# Mutations at the interface of a minibinder and a pentapeptide repeat protein

Target, a pentapeptide repeat-containing protein from Gemmataceae: MEPQNPRLDWRGTDLRGVNLQGVNLESADLRGADLRGVNMSRVNLRYADLRGASIQQANFQNANLYGAKMQGVEAQMTDFRGTDLRQANLAGAYLDGAMMSGPDIAKLLFQEAVRGNEVKEPSAPEYTKAREIER

Starting minibinder, 80 residues: MKLDFESEPPIFKEIPSKDGTRLALVITKNFVLIYRLKLVEKSGDGKIYQINKLARINRKKGESNEDFQKRVEEVVEKLL

Co-folded model of the target and the binder:
Amino acid sequence: MEPQNPRLDWRGTDLRGVNLQGVNLESADLRGADLRGVNMSRVNLRYADLRGASIQQANFQNANLYGAKMQGVEAQMTDFRGTDLRQANLAGAYLDGAMMSGPDIAKLLFQEAVRGNEVKEPSAPEYTKAREIER
Amino acid sequence: MKLDFESEPPIFKEIPSKDGTRLALVITKNFVLIYRLKLVEKSGDGKIYQINKLARINRKKGESNEDFQKRVEEVVEKLL
Repeated sequence: MEPQNPRLDWRGTDLRGVNLQGVNLESADLRGADLRGVNMSRVNLRYADLRGASIQQANFQNANLYGAKMQGVEAQMTDFRGTDLRQANLAGAYLDGAMMSGPDIAKLLFQEAVRGNEVKEPSAPEYTKAREIER
Repeated sequence: MKLDFESEPPIFKEIPSKDGTRLALVITKNFVLIYRLKLVEKSGDGKIYQINKLARINRKKGESNEDFQKRVEEVVEKLL
């Protein structure tokens, strides 16, 4: 029998400045929480709900996010090295500058392909000045 | 570059780019997503990348595969 934690309700909570390293937050409701820059290394967030949370620059190294709902998270420059993202849903996440493994990126891109038929986004490209293509 | 817009599941294509980075394209019937991947760590056979979304290119209503591909190629050319 798998142990169950009571569901924690931290929706919209400002957690900046709190060290959550190694904390058990399994199944927690963190929708809209502010976790910017928080040390979340080795945190247990299995099946947690992080939809719309702000996790920019947070440290998730070696965290467990198995089965987490992460749609729409603001995760710019977030560190996911060693993070277990199996079964996590990152559709619509903002991940510019995030550090991720190749396999996790492949899963993200597949999720984005599926989501893209459901969400209108601007067609205009965002790009920096590019070098000429070498033949 | 040949793009297969009719594949199910969608196609993932990777192209070498400036400064040792790579472009990753997600190719679907109605849109293409373009990301830049920068290798930042290599350990054994594991690789860690920084990922940045560069563009989304939507197919215009009624646009042929040929015309859509040309527009995608123009954007890719500027990003490489």

The binder's fourth strand paired with the target strand G97–S101, while its sheet covered the target helix bearing I105, L109 and A113. Salt bridges flanked this site, joining binder E41 to target R81, and binder K53 and R56 to target E121.

All structures and binding changes were computed, not measured. Each variant added mutations to the best design so far.

## Variant 1

With D19N+K53E+N58T, the complex was predicted to be far less stable. Charge reversal at binder position 53 removed the salt bridge to target E121, and T58, further along strand 4, lost the hydrogen bonds to target E121 and S123. Loop position 19 made no lasting contact. The binder shifted, plausibly because these polar anchors were gone.

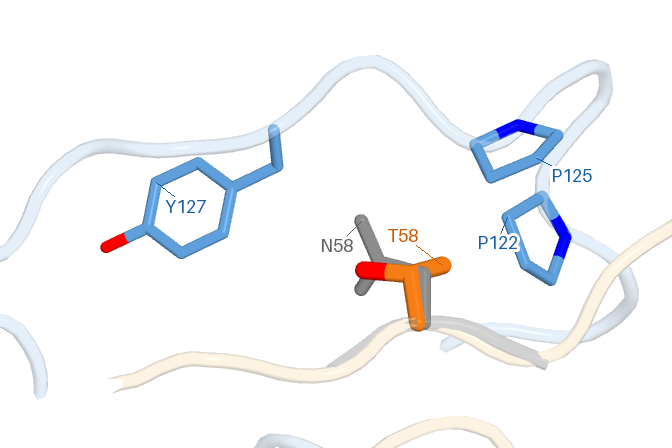
N58T near target P122, P125 and Y127, with the old binder laid onto the new pose (old side chain gray, new orange, target residues blue). In every panel, a dashed line is a polar contact in that particular model; the text goes by what most predictions agree on, which may be fewer bonds.

## Variant 2

F31Y+E41Q+I48E made the binder's predicted hold much looser. On strand 3, F31 had rested against target A113, G116 and N117, and E41 had paired with target R81. On strand 4, I48 had covered target R81 and M99–S101. No reliable pose emerged, so the cost of losing a salt bridge and making two hydrophobic contacts more polar could only be inferred.

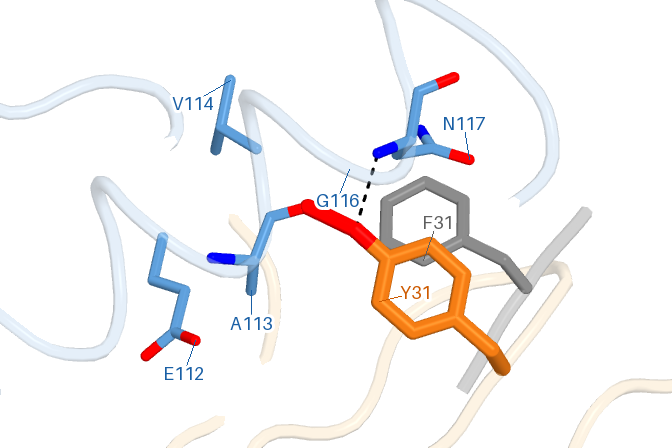
F31Y with target E112, A113, G116 and N117.

## Variant 3

I51Y+N52F+I57V, all on strand 4, was predicted to be far worse. Y51 exchanged target I105 for L95, M100 and L108 and lost the backbone bond to target A98. F52 lost a hydrogen bond to target G97, and V57 a faint contact with target S123. The pose moved, suggesting that tyrosine was too bulky for the original fit.

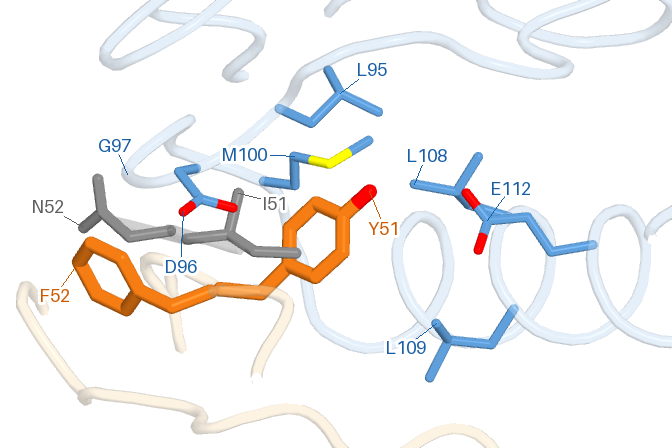
I51Y+N52F with target L95, D96, G97, M100 and L108.

## Variant 4

Against the starting design, R22K+N52F+E74K gave stronger predicted binding. F52 gave up asparagine's hydrogen bond but lay against target D96, G97 and A130. Positions 22 (strand 2) and 74 (helix) stayed out of steady contact. The ring's broader surface was a plausible cause, although it was not tested alone. All three mutations were carried forward.

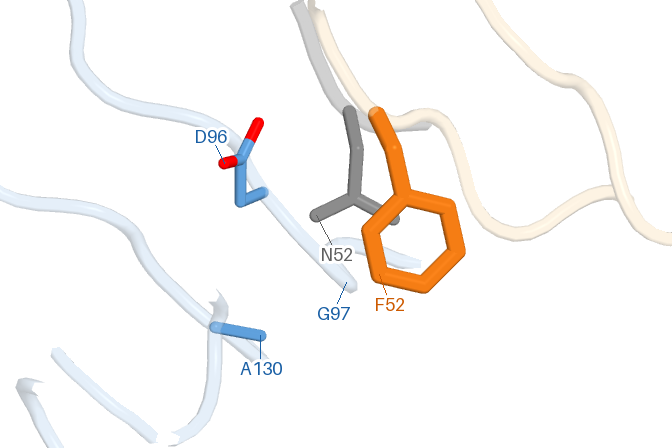
N52F with target D96, G97 and A130.

## Variant 5

For modelled binding, L33F+Q50E+K53R was very harmful. Binder L33, on strand 3, had touched target E112, while Q50 and the K53 backbone had hydrogen-bonded to target G97 and D96, respectively. The variant could not be placed with confidence. Crowding by F33, or a new negative charge near target D96, may have contributed.

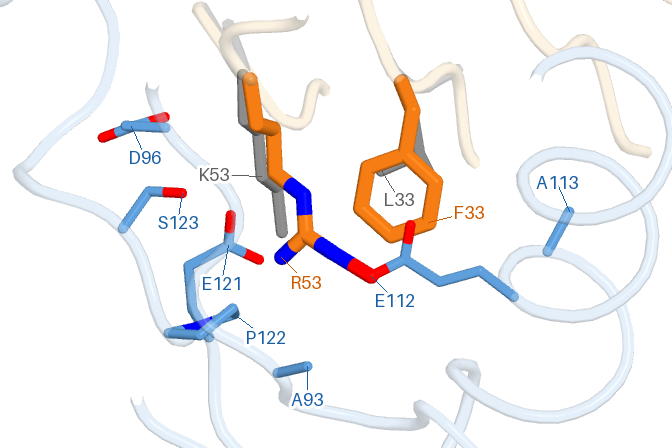
L33F+K53R with target D96, E112, A113 and E121.

## Variant 6

Once I51T+A55M+L79E was made, the binder was expected to grip more loosely. T51 kept the backbone bonds to target G97 and A98 but no longer reached target I105, as might be expected of a smaller, polar side chain. M55 lost a marginal contact with target P125, and helix position 79 had no stable partner before or after.

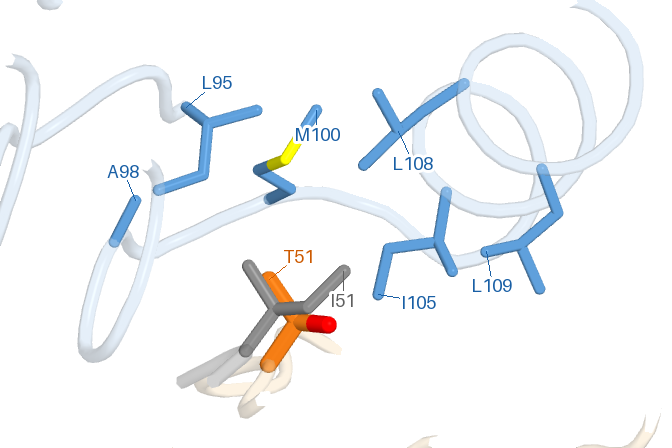
I51T with target A98, M100 and I105.

## Variant 7

With P10I+R56K, the modelled complex was about as stable as before. In its loop, I10 added target F110 to the existing contact with A113. On strand 4, K56 lost arginine's hydrogen bond to the target G116 backbone. The gain and loss may have cancelled, or both may have mattered little. Neither mutation was kept.

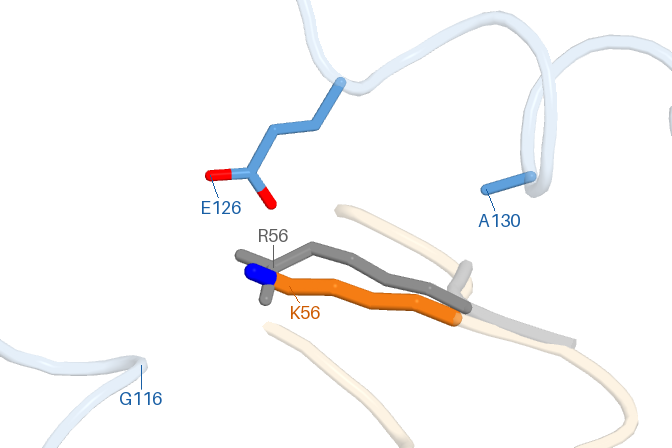
R56K near target G116, E126 and A130, with the old binder laid onto the new pose.

## Variant 8

The computed effect of V40W+Q50D+L79F was a much looser hold. Binder V40, on strand 3, had grazed target M99, Q50 had bonded to the target G97 backbone, and L79 had lacked a steady contact. Aspartate may have been too short to replace glutamine, or tryptophan too large, but without a credible pose neither explanation could be checked.

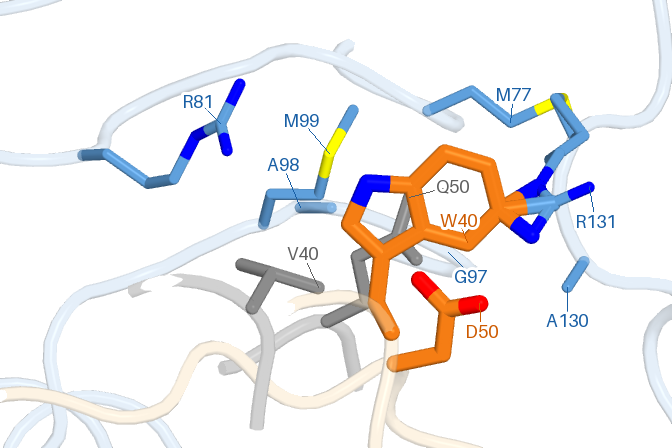
V40W+Q50D with target M77, R81, G97 and M99.

## Variant 9

I51L+N58H came out worse in the prediction. L51 preserved the strand pairing but leaned on target A98 and M100 instead of I105, while H58 lost a slight contact with target E121. Since leucine and isoleucine are equal in size, the result hinted that branching mattered at position 51, though N58H could also have been responsible.

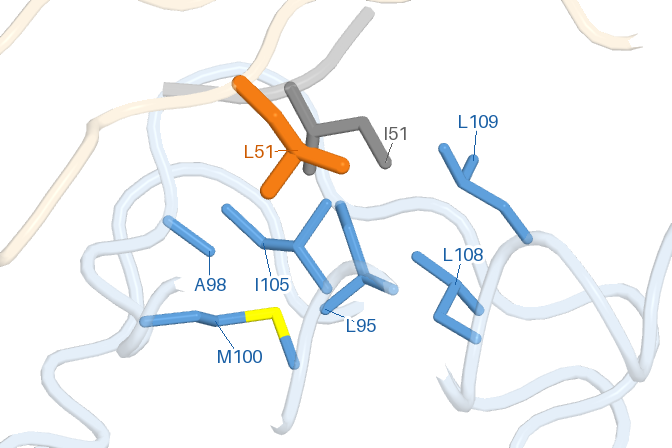
I51L with target A98, M100 and I105.

## Variant 10

Compared with the best design so far, V26F+F52L had far weaker predicted binding. F26, on strand 2, gained target F110, but binder F12 lost that residue, and binder P10 and T28 lost target A113. The larger ring may have displaced its neighbours from the helix. Meanwhile, L52 exchanged target G97 for K129.

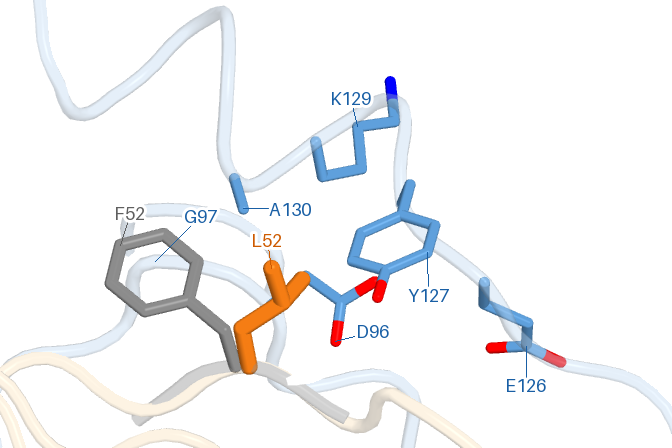
F52L with target D96, G97, K129 and A130.

## Variant 11

Y35I+N58P was harmful to predicted binding. On strand 3, I35 still met target L109, whereas P58 lost the light touch on target E121. The pose shifted, and binder N30 gained a hydrogen bond to target N117. Reduced bulk at 35, or proline's constraint on the strand 4 backbone, may have outweighed that gain.

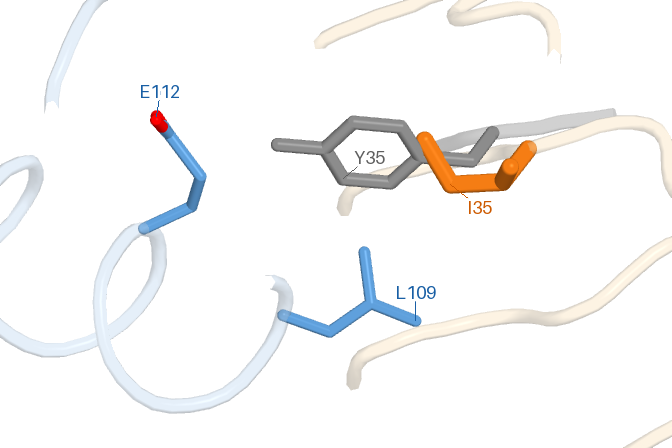
Y35I with target L109 and E112.

## Variant 12

After L37M+I51S+F52L, a far looser grip was predicted. Binder L37, on strand 3, and I51 had both contacted target I105, and F52 had covered target D96, G97 and A130. No dependable pose was found. Small, polar serine probably left the hydrophobic patch underfilled, although F52L had also appeared in the poorly performing variant 10.

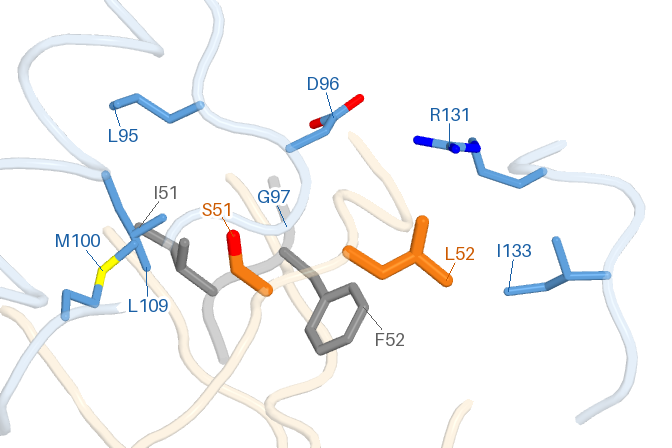
I51S+F52L with target L95, D96, G97 and M100.

## Variant 13

On acquiring E41K+R56K, the binder was expected to form a much less stable complex. K41 replaced the salt bridge to target R81 with two positive charges in close proximity, and K56 again lost the bond to target G116. Because R56K had been tolerated alongside P10I, repulsion at position 41 was the likelier cause.

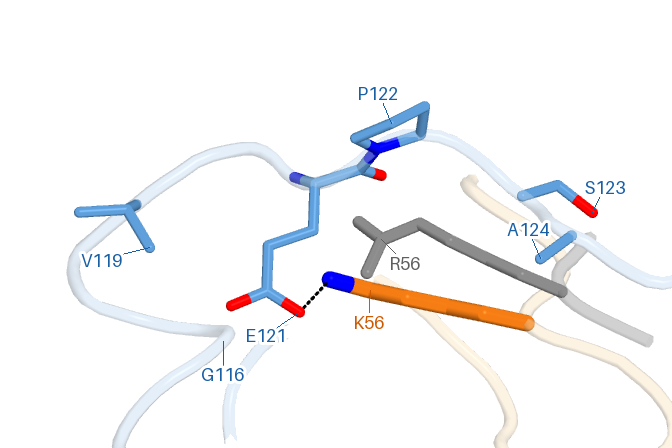
R56K with target G116, V119, E121 and S123.

## Variant 14

K53Y+L54P+R56S greatly loosened the modelled hold. Y53 retained its backbone bond to target D96 and gained target P125 and Y127. However, P54 lost a glancing contact with target Y127, S56 lost the bond to target G116, and the binder moved. Proline, which lacks a backbone amide hydrogen, may have distorted strand 4, which also lost two positive charges.

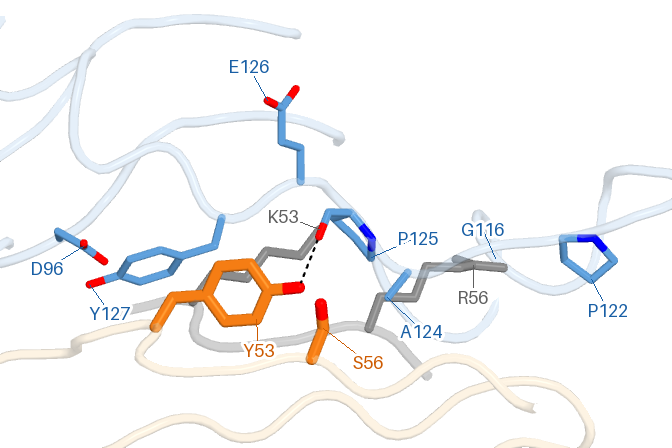
K53Y+R56S with target D96, G116, P125 and Y127.

## Variant 15

The prediction for Q50E+I51Q was far worse. E50, lacking glutamine's side-chain donor, lost the hydrogen bond to the target G97 backbone. Q51 maintained the strand pairing but left target I105 to bond with the target L95 backbone. That new bond apparently did not compensate for placing a polar group in hydrophobic surroundings and an acid next to it.

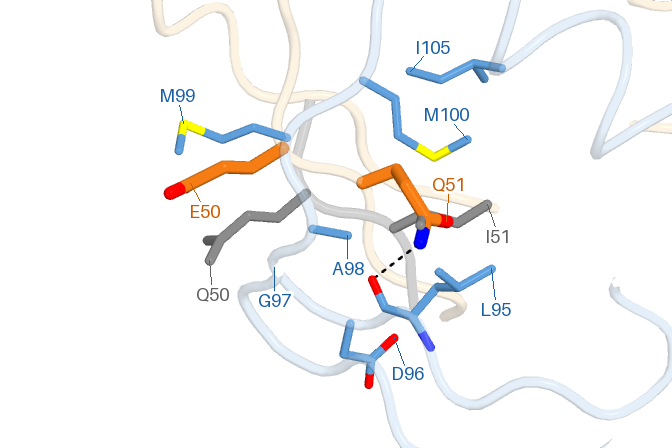
Q50E+I51Q with target L95, G97, A98 and I105.

## Variant 16

Relative to the best design so far, F31L+N58F+L79H weakened computed binding. L31 kept target G116 but lost A113, F58 moved from target E121 to P122, and H79 formed no lasting contact. The pose shifted, perhaps because leucine spanned less of the target helix than the aromatic ring had.

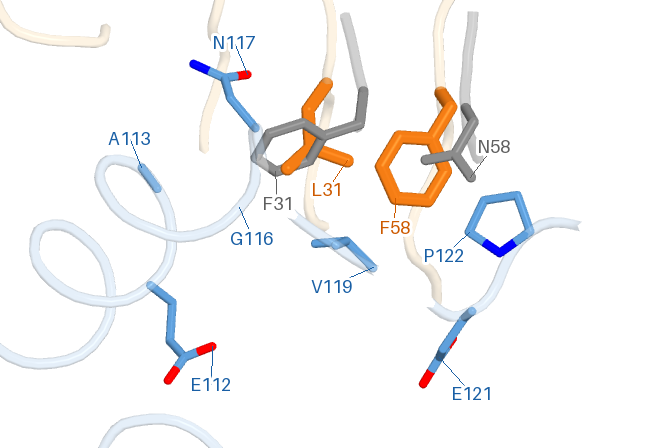
F31L+N58F with target A113, G116, E121 and P122.

## Variant 17

For predicted binding, I51Y+N58D was severely detrimental. Y51 retained target I105 and both backbone bonds, and added target L95, L108 and L109, yet the pose shifted and binder T28 left target A113. The extra contacts may therefore have reflected crowding. D58 no longer brushed target E121, possibly because the two acids repelled each other.

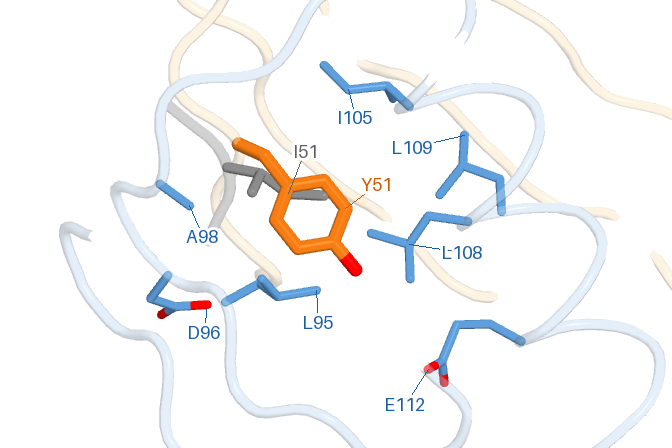
I51Y with target L95, I105, L108 and L109.

## Variant 18

Once K13Y+A24V was made, the binder was predicted to grip more tightly. Position 13, on strand 1, stayed out of steady contact, and position 24, on strand 2, still only grazed target L109, so direct contacts did not explain the gain. Elsewhere, binder P10 gained target F110 and binder K53 recovered its salt bridge to target E121, while binder V26 and T28 lost target A113. Tyrosine and valine both suit strands and may have adjusted the sheet. Both were kept.

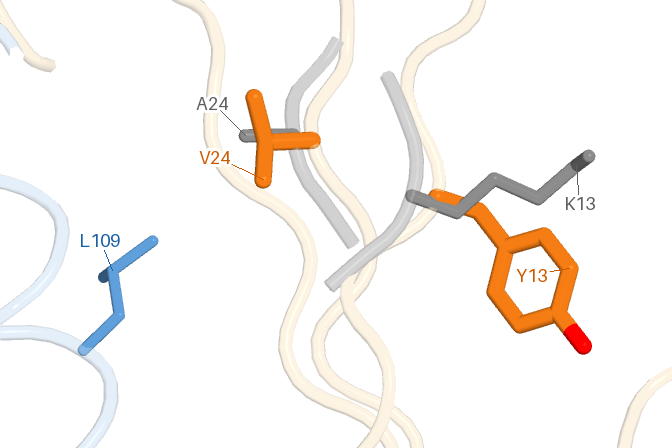
K13Y+A24V with target L109.

## The final design and the target's preferences

The best design overall, variant 18, carried K13Y+R22K+A24V+N52F+E74K and was predicted to bind far better than the starting design.

Final sequence: MKLDFESEPPIFYEIPSKDGTKLVLVITKNFVLIYRLKLVEKSGDGKIYQIFKLARINRKKGESNEDFQKRVEKVVEKLL

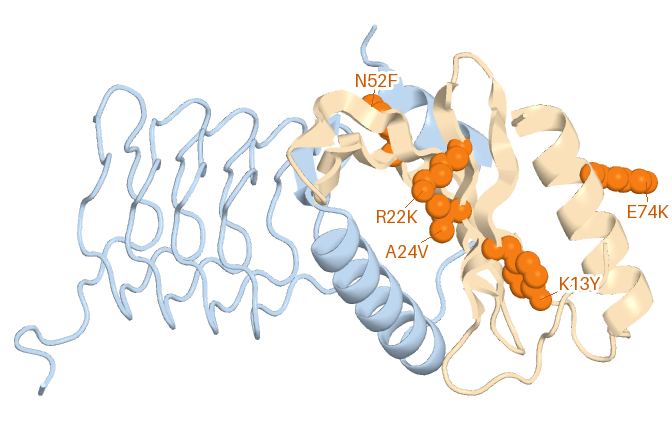
The final complex, with the target pale blue, the binder pale orange and side chains that differ from the start as orange spheres.

The predictions favored a binder whose residues 47–53 paired with target D96–G102, with hydrophobic I48, a hydrogen-bonding glutamine at 50, isoleucine at 51 and phenylalanine at 52. Every variant replacing I51 fared worse, although, as throughout, no mutation was tested alone. Over the target helix, the preferred surface was largely hydrophobic, combining aromatic binder residues F12, F31 and Y35 with aliphatic V26, L33 and L37. Strand-forming Y13 and V24 appeared to help indirectly.

At the flanks, the predictions favored an acid at binder position 41 opposite target R81, and basic residues at 53 and 56, with asparagine at 58, near target E121. They argued against reversing these charges, introducing proline into strand 4, placing acids at 48 or 50, and enlarging side chains already seated against the target helix.